The starting design was an antibody Fv modelled against RelE, the mRNA-degrading endonuclease of a RelBE toxin-antitoxin system from Bacillota.

Target sequence: MSYKIVLEKPAVKFLQKQPQAQRERLLRAIQGLPDNGDIKPMSGHSNLFRLRVGSYRVIYTIEGILLIVRVLTIGNRGDVYK

Starting design: VH: QVQLTESGPGLVAPSQSLSITCTVSGFSLTDFEVHWVRQPPGKGLEWLVVIKDSGSTNYNSALKSRLSISKDNSKSQVFLKMNSLQTDDTAMYYCARQNPMNYWGQGTTLTVSS VL: DIELTQSPATLSVTPGDSVSLSCRASQSVDRELHWYQQKSHESPRLLIKYVYVPMSGIPSRFSGSGSGTDFTLSINSVETEDFGMYFCQQSLNWPPTFGGGTKLEIK

The two are predicted to dock like this:
Amino acid sequence: MSYKIVLEKPAVKFLQKQPQAQRERLLRAIQGLPDNGDIKPMSGHSNLFRLRVGSYRVIYTIEGILLIVRVLTIGNRGDVYK
Amino acid sequence: QVQLTESGPGLVAPSQSLSITCTVSGFSLTDFEVHWVRQPPGKGLEWLVVIKDSGSTNYNSALKSRLSISKDNSKSQVFLKMNSLQTDDTAMYYCARQNPMNYWGQGTTLTVSS
Amino acid sequence: DIELTQSPATLSVTPGDSVSLSCRASQSVDRELHWYQQKSHESPRLLIKYVYVPMSGIPSRFSGSGSGTDFTLSINSVETEDFGMYFCQQSLNWPPTFGGGTKLEIK
């Protein structure tokens, strides 16, 4: 079984604003989820995780029964916690 | 394709030192930490040490006086040294990537026997 | 160090049975509890991380549950390839620690 990755609108908009090299770097890292990457569960949230990619932070959820990784937002360090 | 491969001496006499190398491919040691874990025959897993992507380390406190870890990022190699070996150091020695450990080497057997 | 206690030490089952393996932590590990499978003469393999997250390629018959100090690995309809050792591991505190394991064997 393999996970399906879904990007929410805020994540898509953020990626569109990035230089091509950084967009490709972020997409490669996201495609490795949930198995790979510098990740941590977010305290106080039962299903929320953070992937670190250099100065970027990717916030996502995992629906383990459906095998869905849902990327909610992407931003720079500090910006995604609002 | 992520791969880790351990290589070591196999058989060592008591009181001598162990040197084991973990060679990695498919990822960079500047991006991921590597752990050493051992397993005595028929027994459970014992964590030994980590070397982080930054080069900083944490050691199993019970073994810290006998262990050292280092790496060469350009050669994709991690080195484990253990001094003052005794027969109860006999085990399979694994290197593994990350915590929780998502990739493991095949392991290398160390037998400490006179 | 956080101690993990696994029970039972051995489960003897027939293929097709459903089983539950227990892991109990000496203090809360929050959601930082992980499960490994180790078949005879093989390296450990990460099955489920952070209690509930199956690794890619893991059969859907494996699932995890629990929080805090009490955790369960469930195998629905055991297959012959599932026999072997199962270990839990916590990543909340240094050092990482492993449970003593549960052996799943054919009855």

Residues are numbered sequentially along each chain, not by an antibody scheme. Every structure and outcome here came from computation, and no affinity was measured.

The Fv sat mainly on VL CDR-L2 and its flanks. VL Tyr50 and Val53 covered target Pro34, Pro41, Phe49 and Ile62, while VL Lys49, Met55 and Ser56 gathered around target Asp35. The backbones of VL Pro54 and Gly57 bonded to the target's N-terminal residues, and VL Arg31 reached target His45 and Ser46. VH Phe32, Arg97, Gln98 and Asn102 met the target loop from Asp35 to Gly37.

## Trial 1: VL 55

VL M55L, in CDR-L2, raised predicted affinity and became the template, the running best on which further edits were made. Both side chains rested against target Asp35, so the contacts did not explain the gain, though leucine's lower flexibility may have helped.

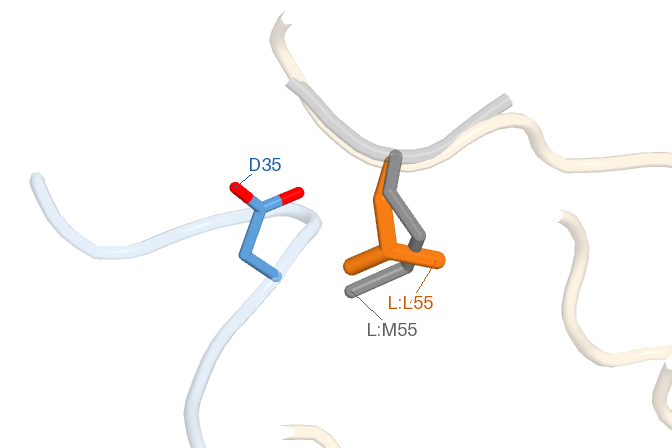
VL M55L is shown beside target Asp35, with the old side chain gray, the new one orange and the target blue. Only one of the repeated predictions is pictured each time, with dashes for its possible hydrogen bonds; the text goes by what most predictions agree on, which may be fewer bonds.

## Trial 2: VH 99 and 102, VL 32 and 53

VH N99P and N102Q with VL E32H and V53M ranked far worse. The variant could not be placed reliably. In the template, VH Asn102 had hydrogen-bonded to target Asp35 and Asn36, VL Glu32 had paired with target Lys40, and VL Val53 had covered hydrophobic surface, while VH Asn99 had no stable contact. No single edit could be blamed.

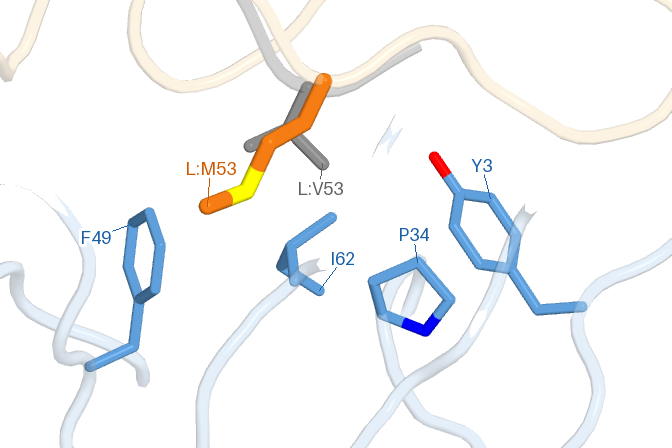
VL V53M is overlaid on the template's pose, near target Tyr3, Pro34, Phe49 and Ile62.

## Trial 3: VH 32

With VH F32M, in CDR-H1, computed binding went down. Phenylalanine had only grazed target Gly37, and methionine made no lasting contact. The ring may have supported neighbouring loops, since so light a touch explained little.

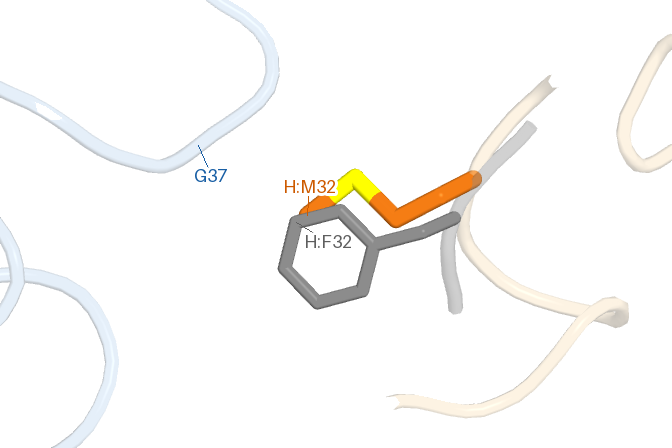
VH F32M is shown near target Gly37.

## Trial 4: VL 56

VL S56Y, in CDR-L2, was predicted to diminish binding sharply. Serine had hydrogen-bonded to target Asp35 through both backbone and side chain, whereas the variant had no dependable binding mode. An aromatic ring probably could not reproduce that short polar link.

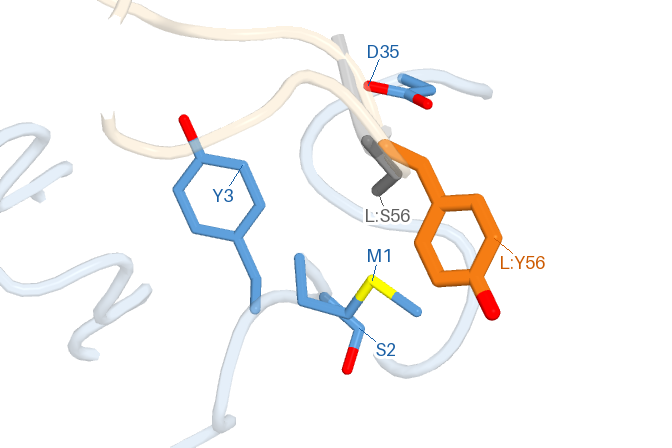
VL S56Y is shown with target Met1, Ser2, Tyr3 and Asp35.

## Trial 5: VL 32

Predicted affinity fell steeply with VL E32M, in CDR-L1. Glutamate had formed a salt bridge with target Lys40 and lain against Pro41. With uncharged methionine the Fv's placement became uncertain, suggesting that the charge pair was an anchor.

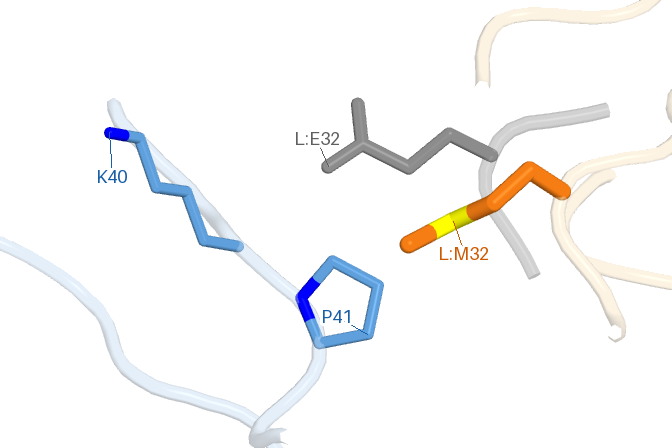
VL E32M is shown beside target Lys40 and Pro41.

## Trial 6: VH 98

VH Q98G, in CDR-H3, was predicted to be deleterious. It removed a hydrogen bond to the backbone of target Gly37, and VH Asn102 also lost its bond to target Asn36. Glycine may have loosened the loop beyond the edited position.

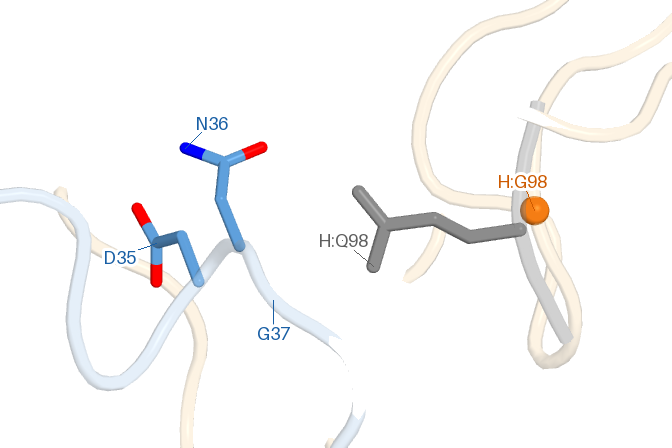
VH Q98G is shown with target Asp35, Asn36 and Gly37.

## Trial 7: VL 49

The framework edit VL K49Y ranked far worse. Lysine had hydrogen-bonded to the backbone of target Pro34 and Asp35, and with tyrosine no convincing complex emerged. A flexible amine likely suited those neighbouring carbonyls better than a rigid ring did.

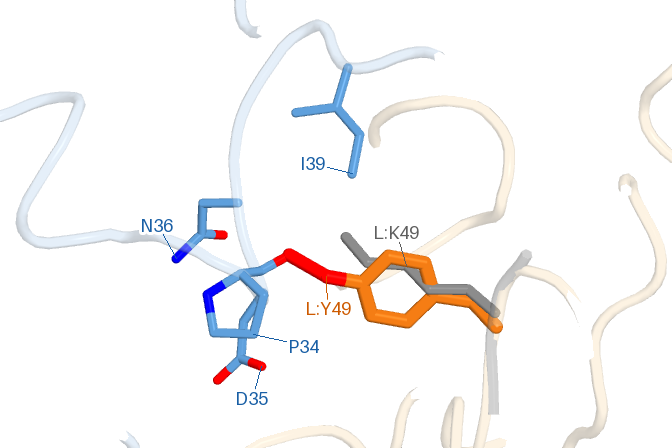
VL K49Y is shown near target Pro34, Asp35, Asn36 and Ile39.

## Trial 8: VL 52

VL Y52W, in CDR-L2, was predicted to boost binding and was carried forward. Tyrosine's hydrogen bond to the backbone of target Ser46 gave way to tryptophan's contact with target Asn47, Phe49 and Ile62. The broader ring probably buried more of this partly hydrophobic surface.

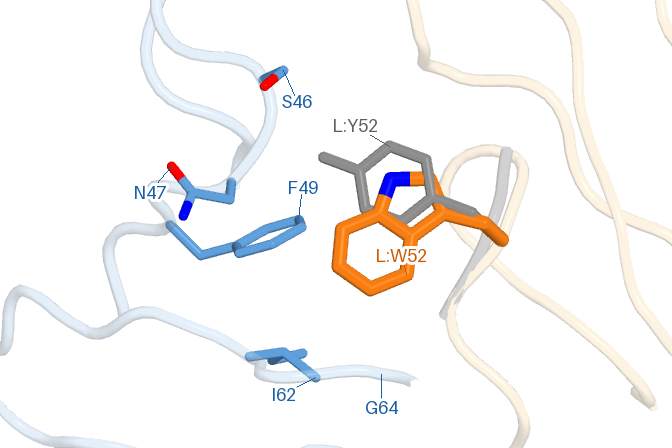
VL Y52W is shown among target Ser46, Asn47, Phe49, Ile62 and Gly64.

## Trial 9: VL 50

Computed binding went up with VL Y50D, in CDR-L2, making it the template. Aspartate stayed against target Pro41 and Phe49 but lacked tyrosine's bond to the Ile39 backbone, and VL Lys49 lost its bond to the target Asp35 backbone. Meanwhile VH Gln98 gained a bond to that backbone, and VL Arg31 reached target Pro41 and the Leu48 backbone. Since aspartate is an odd partner for nonpolar residues, the gain may have come from these surrounding adjustments.

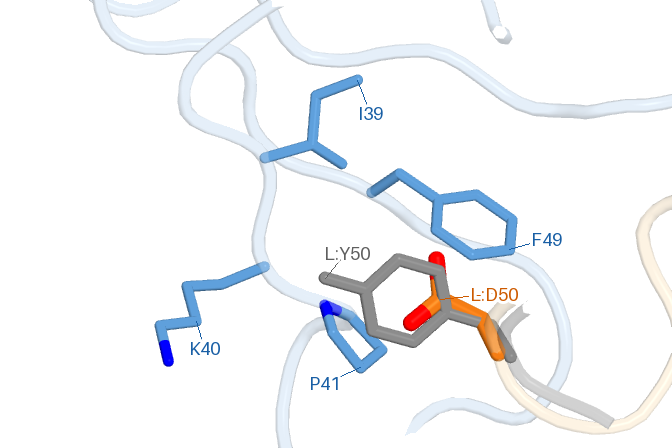
VL Y50D is shown with target Ile39, Lys40, Pro41 and Phe49.

## Trial 10: VH 97, VL 31, 50 and 56

Combining VH R97K with VL R31Q, D50F and S56N raised predicted affinity, and all four entered the template. VL Phe50 added target Ile39 to Pro41 and Phe49, a natural setting for a nonpolar ring. VL Asn56 kept serine's bonds to target Asp35, nestled against it and Ser2, and bonded to the Tyr3 backbone.

VH Lys97 preserved the bond to target Asn36. VL Gln31 remained against target Pro41 and Ser46 but gave up arginine's bonds to the target backbone. VL Lys49 and Trp52 gained bonds to the backbones of target Asp35 and Ser46, respectively. No edit's own contribution could be separated.

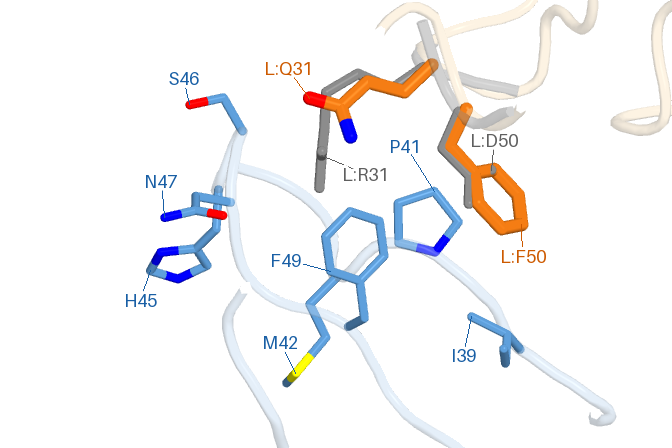
VL R31Q and D50F are shown with target residues including Ile39, Pro41, Ser46 and Phe49.

## Trial 11: VL 96

VL P96H, in CDR-L3, was predicted to be about neutral and was not kept. Neither residue engaged the target steadily, and a new contact between VH Gln98 and target Asn36 brought no evident benefit.

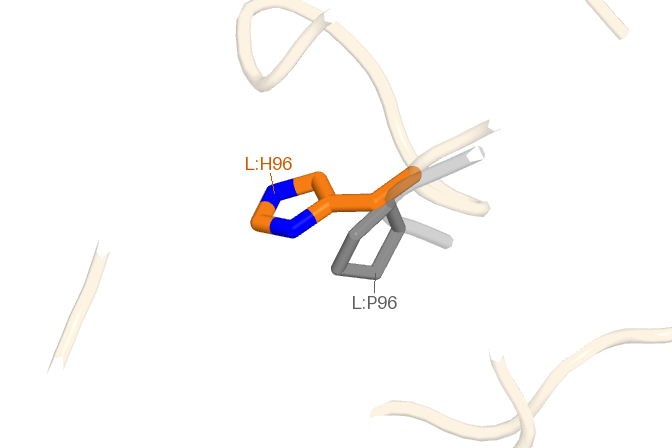
VL P96H is shown with no target residue close enough to draw.

## Trial 12: VH 32 and 102, VL 50 and 91

Computed binding went far down with VH F32Y and N102F plus VL F50I and S91H. VH Phe102 leaned on target Asp35 without asparagine's hydrogen bonds, and VH Lys97 and Gln98 lost their bonds to target Asn36 and Gly37. VL Ile50 and Gln31 no longer reached target Pro41. New contacts with target Ile39 and a salt bridge from VH Asp31 to target Arg25 apparently did not compensate, though the responsible edits were unclear.

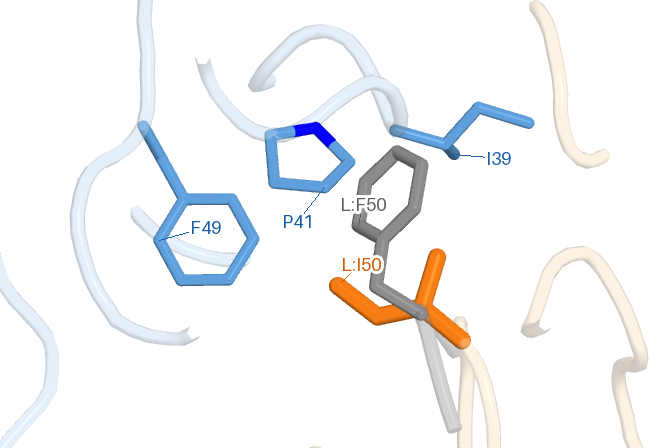
VL F50I is shown beside target Ile39, Pro41 and Phe49.

## Trial 13: VL 53

On its own, VL V53M in CDR-L2 ranked far worse. Methionine met target Pro34, Phe49 and Ile62 just as valine had, so the contacts did not account for the drop. The site may have required a compact, branched shape.

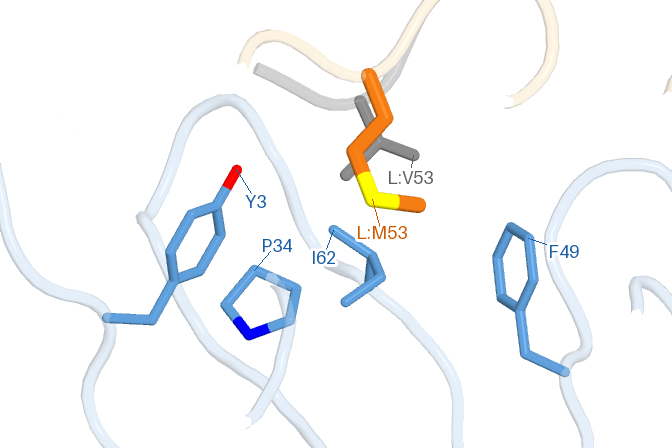
VL V53M is shown among target Tyr3, Pro34, Phe49 and Ile62.

## Trial 14: VL 55

Predicted affinity fell with VL L55S. Leucine had rested on target Asp35, whereas serine only brushed it and Tyr3. VL Lys49 traded its bond to the target Asp35 backbone for a salt bridge with that residue and contact with Pro34. Serine probably left too much space unfilled.

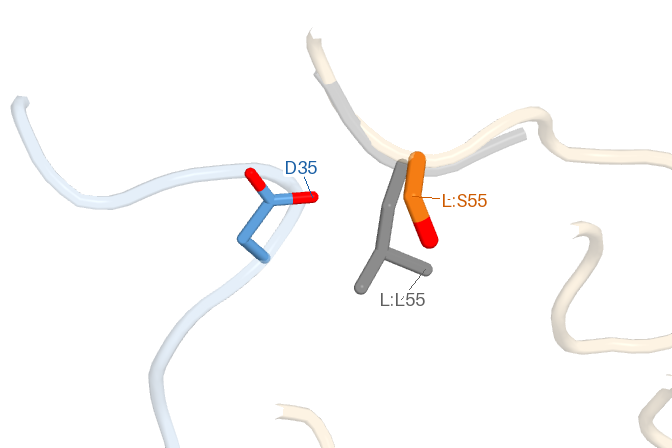
VL L55S is shown beside target Asp35.

## Trial 15: VH 32 and 53, VL 55 and 91

VH F32Y and D53Y with VL L55R and S91G were predicted to be strongly deleterious. VH Tyr32 met target Asn36, but VL Arg55 only skimmed target Tyr3 and Asp35, and the other two new residues made no stable contact. VL Val53 left target Pro34, and VL Asn56 lost its side-chain bonds to target Tyr3 and Asp35. Together the edits seemed to unseat CDR-L2.

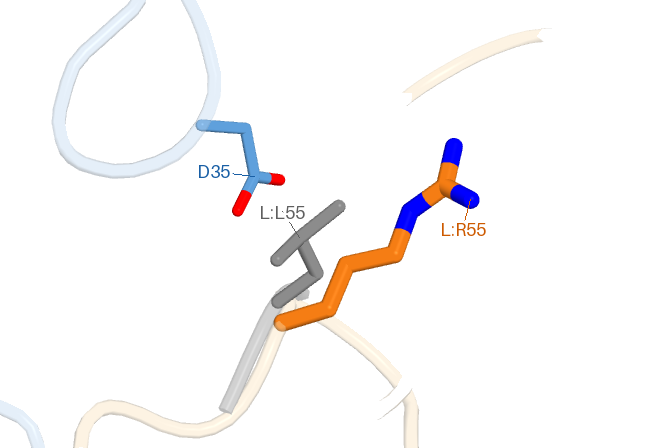
VL L55R is shown near target Asp35.

## Trial 16: VL 56

VL N56F was predicted to diminish binding greatly. Phenylalanine lay against target Met1 and Ser2 and kept the backbone bond to Asp35, but asparagine's side-chain bonds to target Tyr3 and Asp35 were gone. As with tyrosine earlier, aromatic bulk appeared a poor substitute for a small polar group.

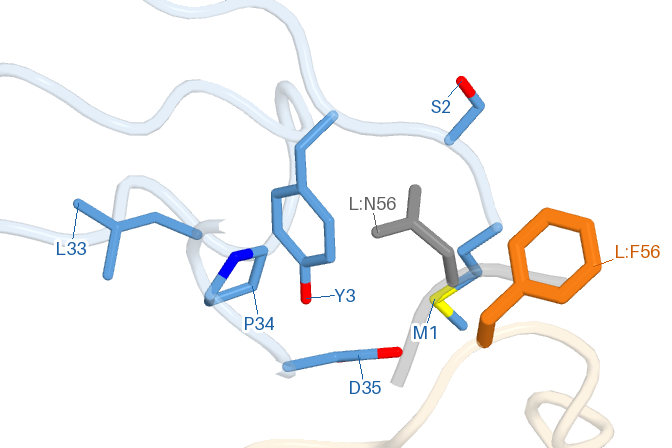
VL N56F is shown with target residues including Met1, Ser2, Tyr3 and Asp35.

## Trial 17: VL 31, 32, 54 and 55

VL Q31K, E32D, P54R and L55S together ranked worse. VL Lys31 and Arg54 added bonds to the backbones of target His45 and Gly64. VL Asp32 kept the salt bridge to target Lys40 but lost glutamate's close fit against it and Pro41, and VL Trp52 lost its bond to target Ser46. VL Ser55 again made only faint contact and, having ranked worse alone, plausibly contributed.

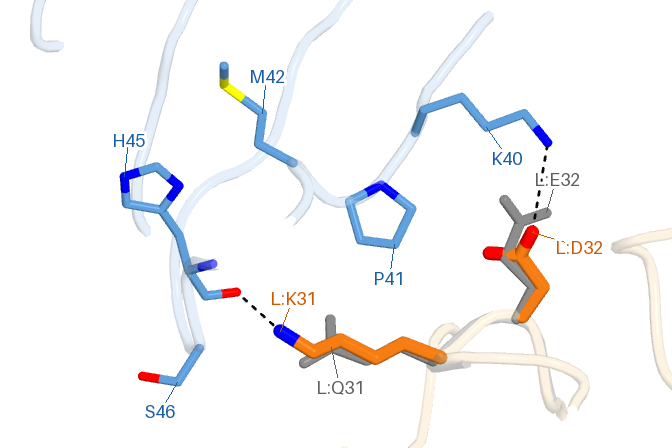
VL Q31K and E32D are shown with target Lys40, Pro41, Met42, His45 and Ser46.

## The resulting design

The best design came from trial 10 and ranked far better than the start, with a confidently predicted interface. It carried VH R97K and VL R31Q, Y50F, Y52W, M55L and S56N.

Final design: VH: QVQLTESGPGLVAPSQSLSITCTVSGFSLTDFEVHWVRQPPGKGLEWLVVIKDSGSTNYNSALKSRLSISKDNSKSQVFLKMNSLQTDDTAMYYCAKQNPMNYWGQGTTLTVSS VL: DIELTQSPATLSVTPGDSVSLSCRASQSVDQELHWYQQKSHESPRLLIKFVWVPLNGIPSRFSGSGSGTDFTLSINSVETEDFGMYFCQQSLNWPPTFGGGTKLEIK

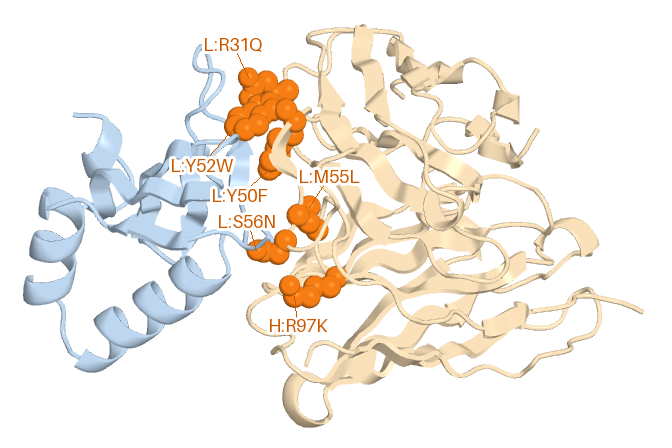
The whole final complex is shown with the target pale blue, the binder pale orange and side chains that differ from the start as orange spheres.

The predictions favored a binder whose CDR-L2 covered the target's hydrophobic patch of Pro34, Ile39, Pro41, Phe49 and Ile62, with a broad tryptophan at VL 52 and a compact valine at VL 53. VL 50 was less settled: aspartate outranked tyrosine, and phenylalanine arrived only alongside other edits.

Around target Asp35, they favored lysine at VL 49, leucine at VL 55 and a small hydrogen-bonding residue such as asparagine or serine at VL 56. Polar side chains at VH 97, 98 and 102 held the same target loop, and glutamate at VL 32 answered target Lys40.

They disfavored aromatics at VL 56, tyrosine at VL 49, methionine at VL 32, VL 53 or VH 32, and trimming VL 55 to serine or VH 98 to glycine. New contacts elsewhere generally did not rescue predicted binding when this core was disturbed.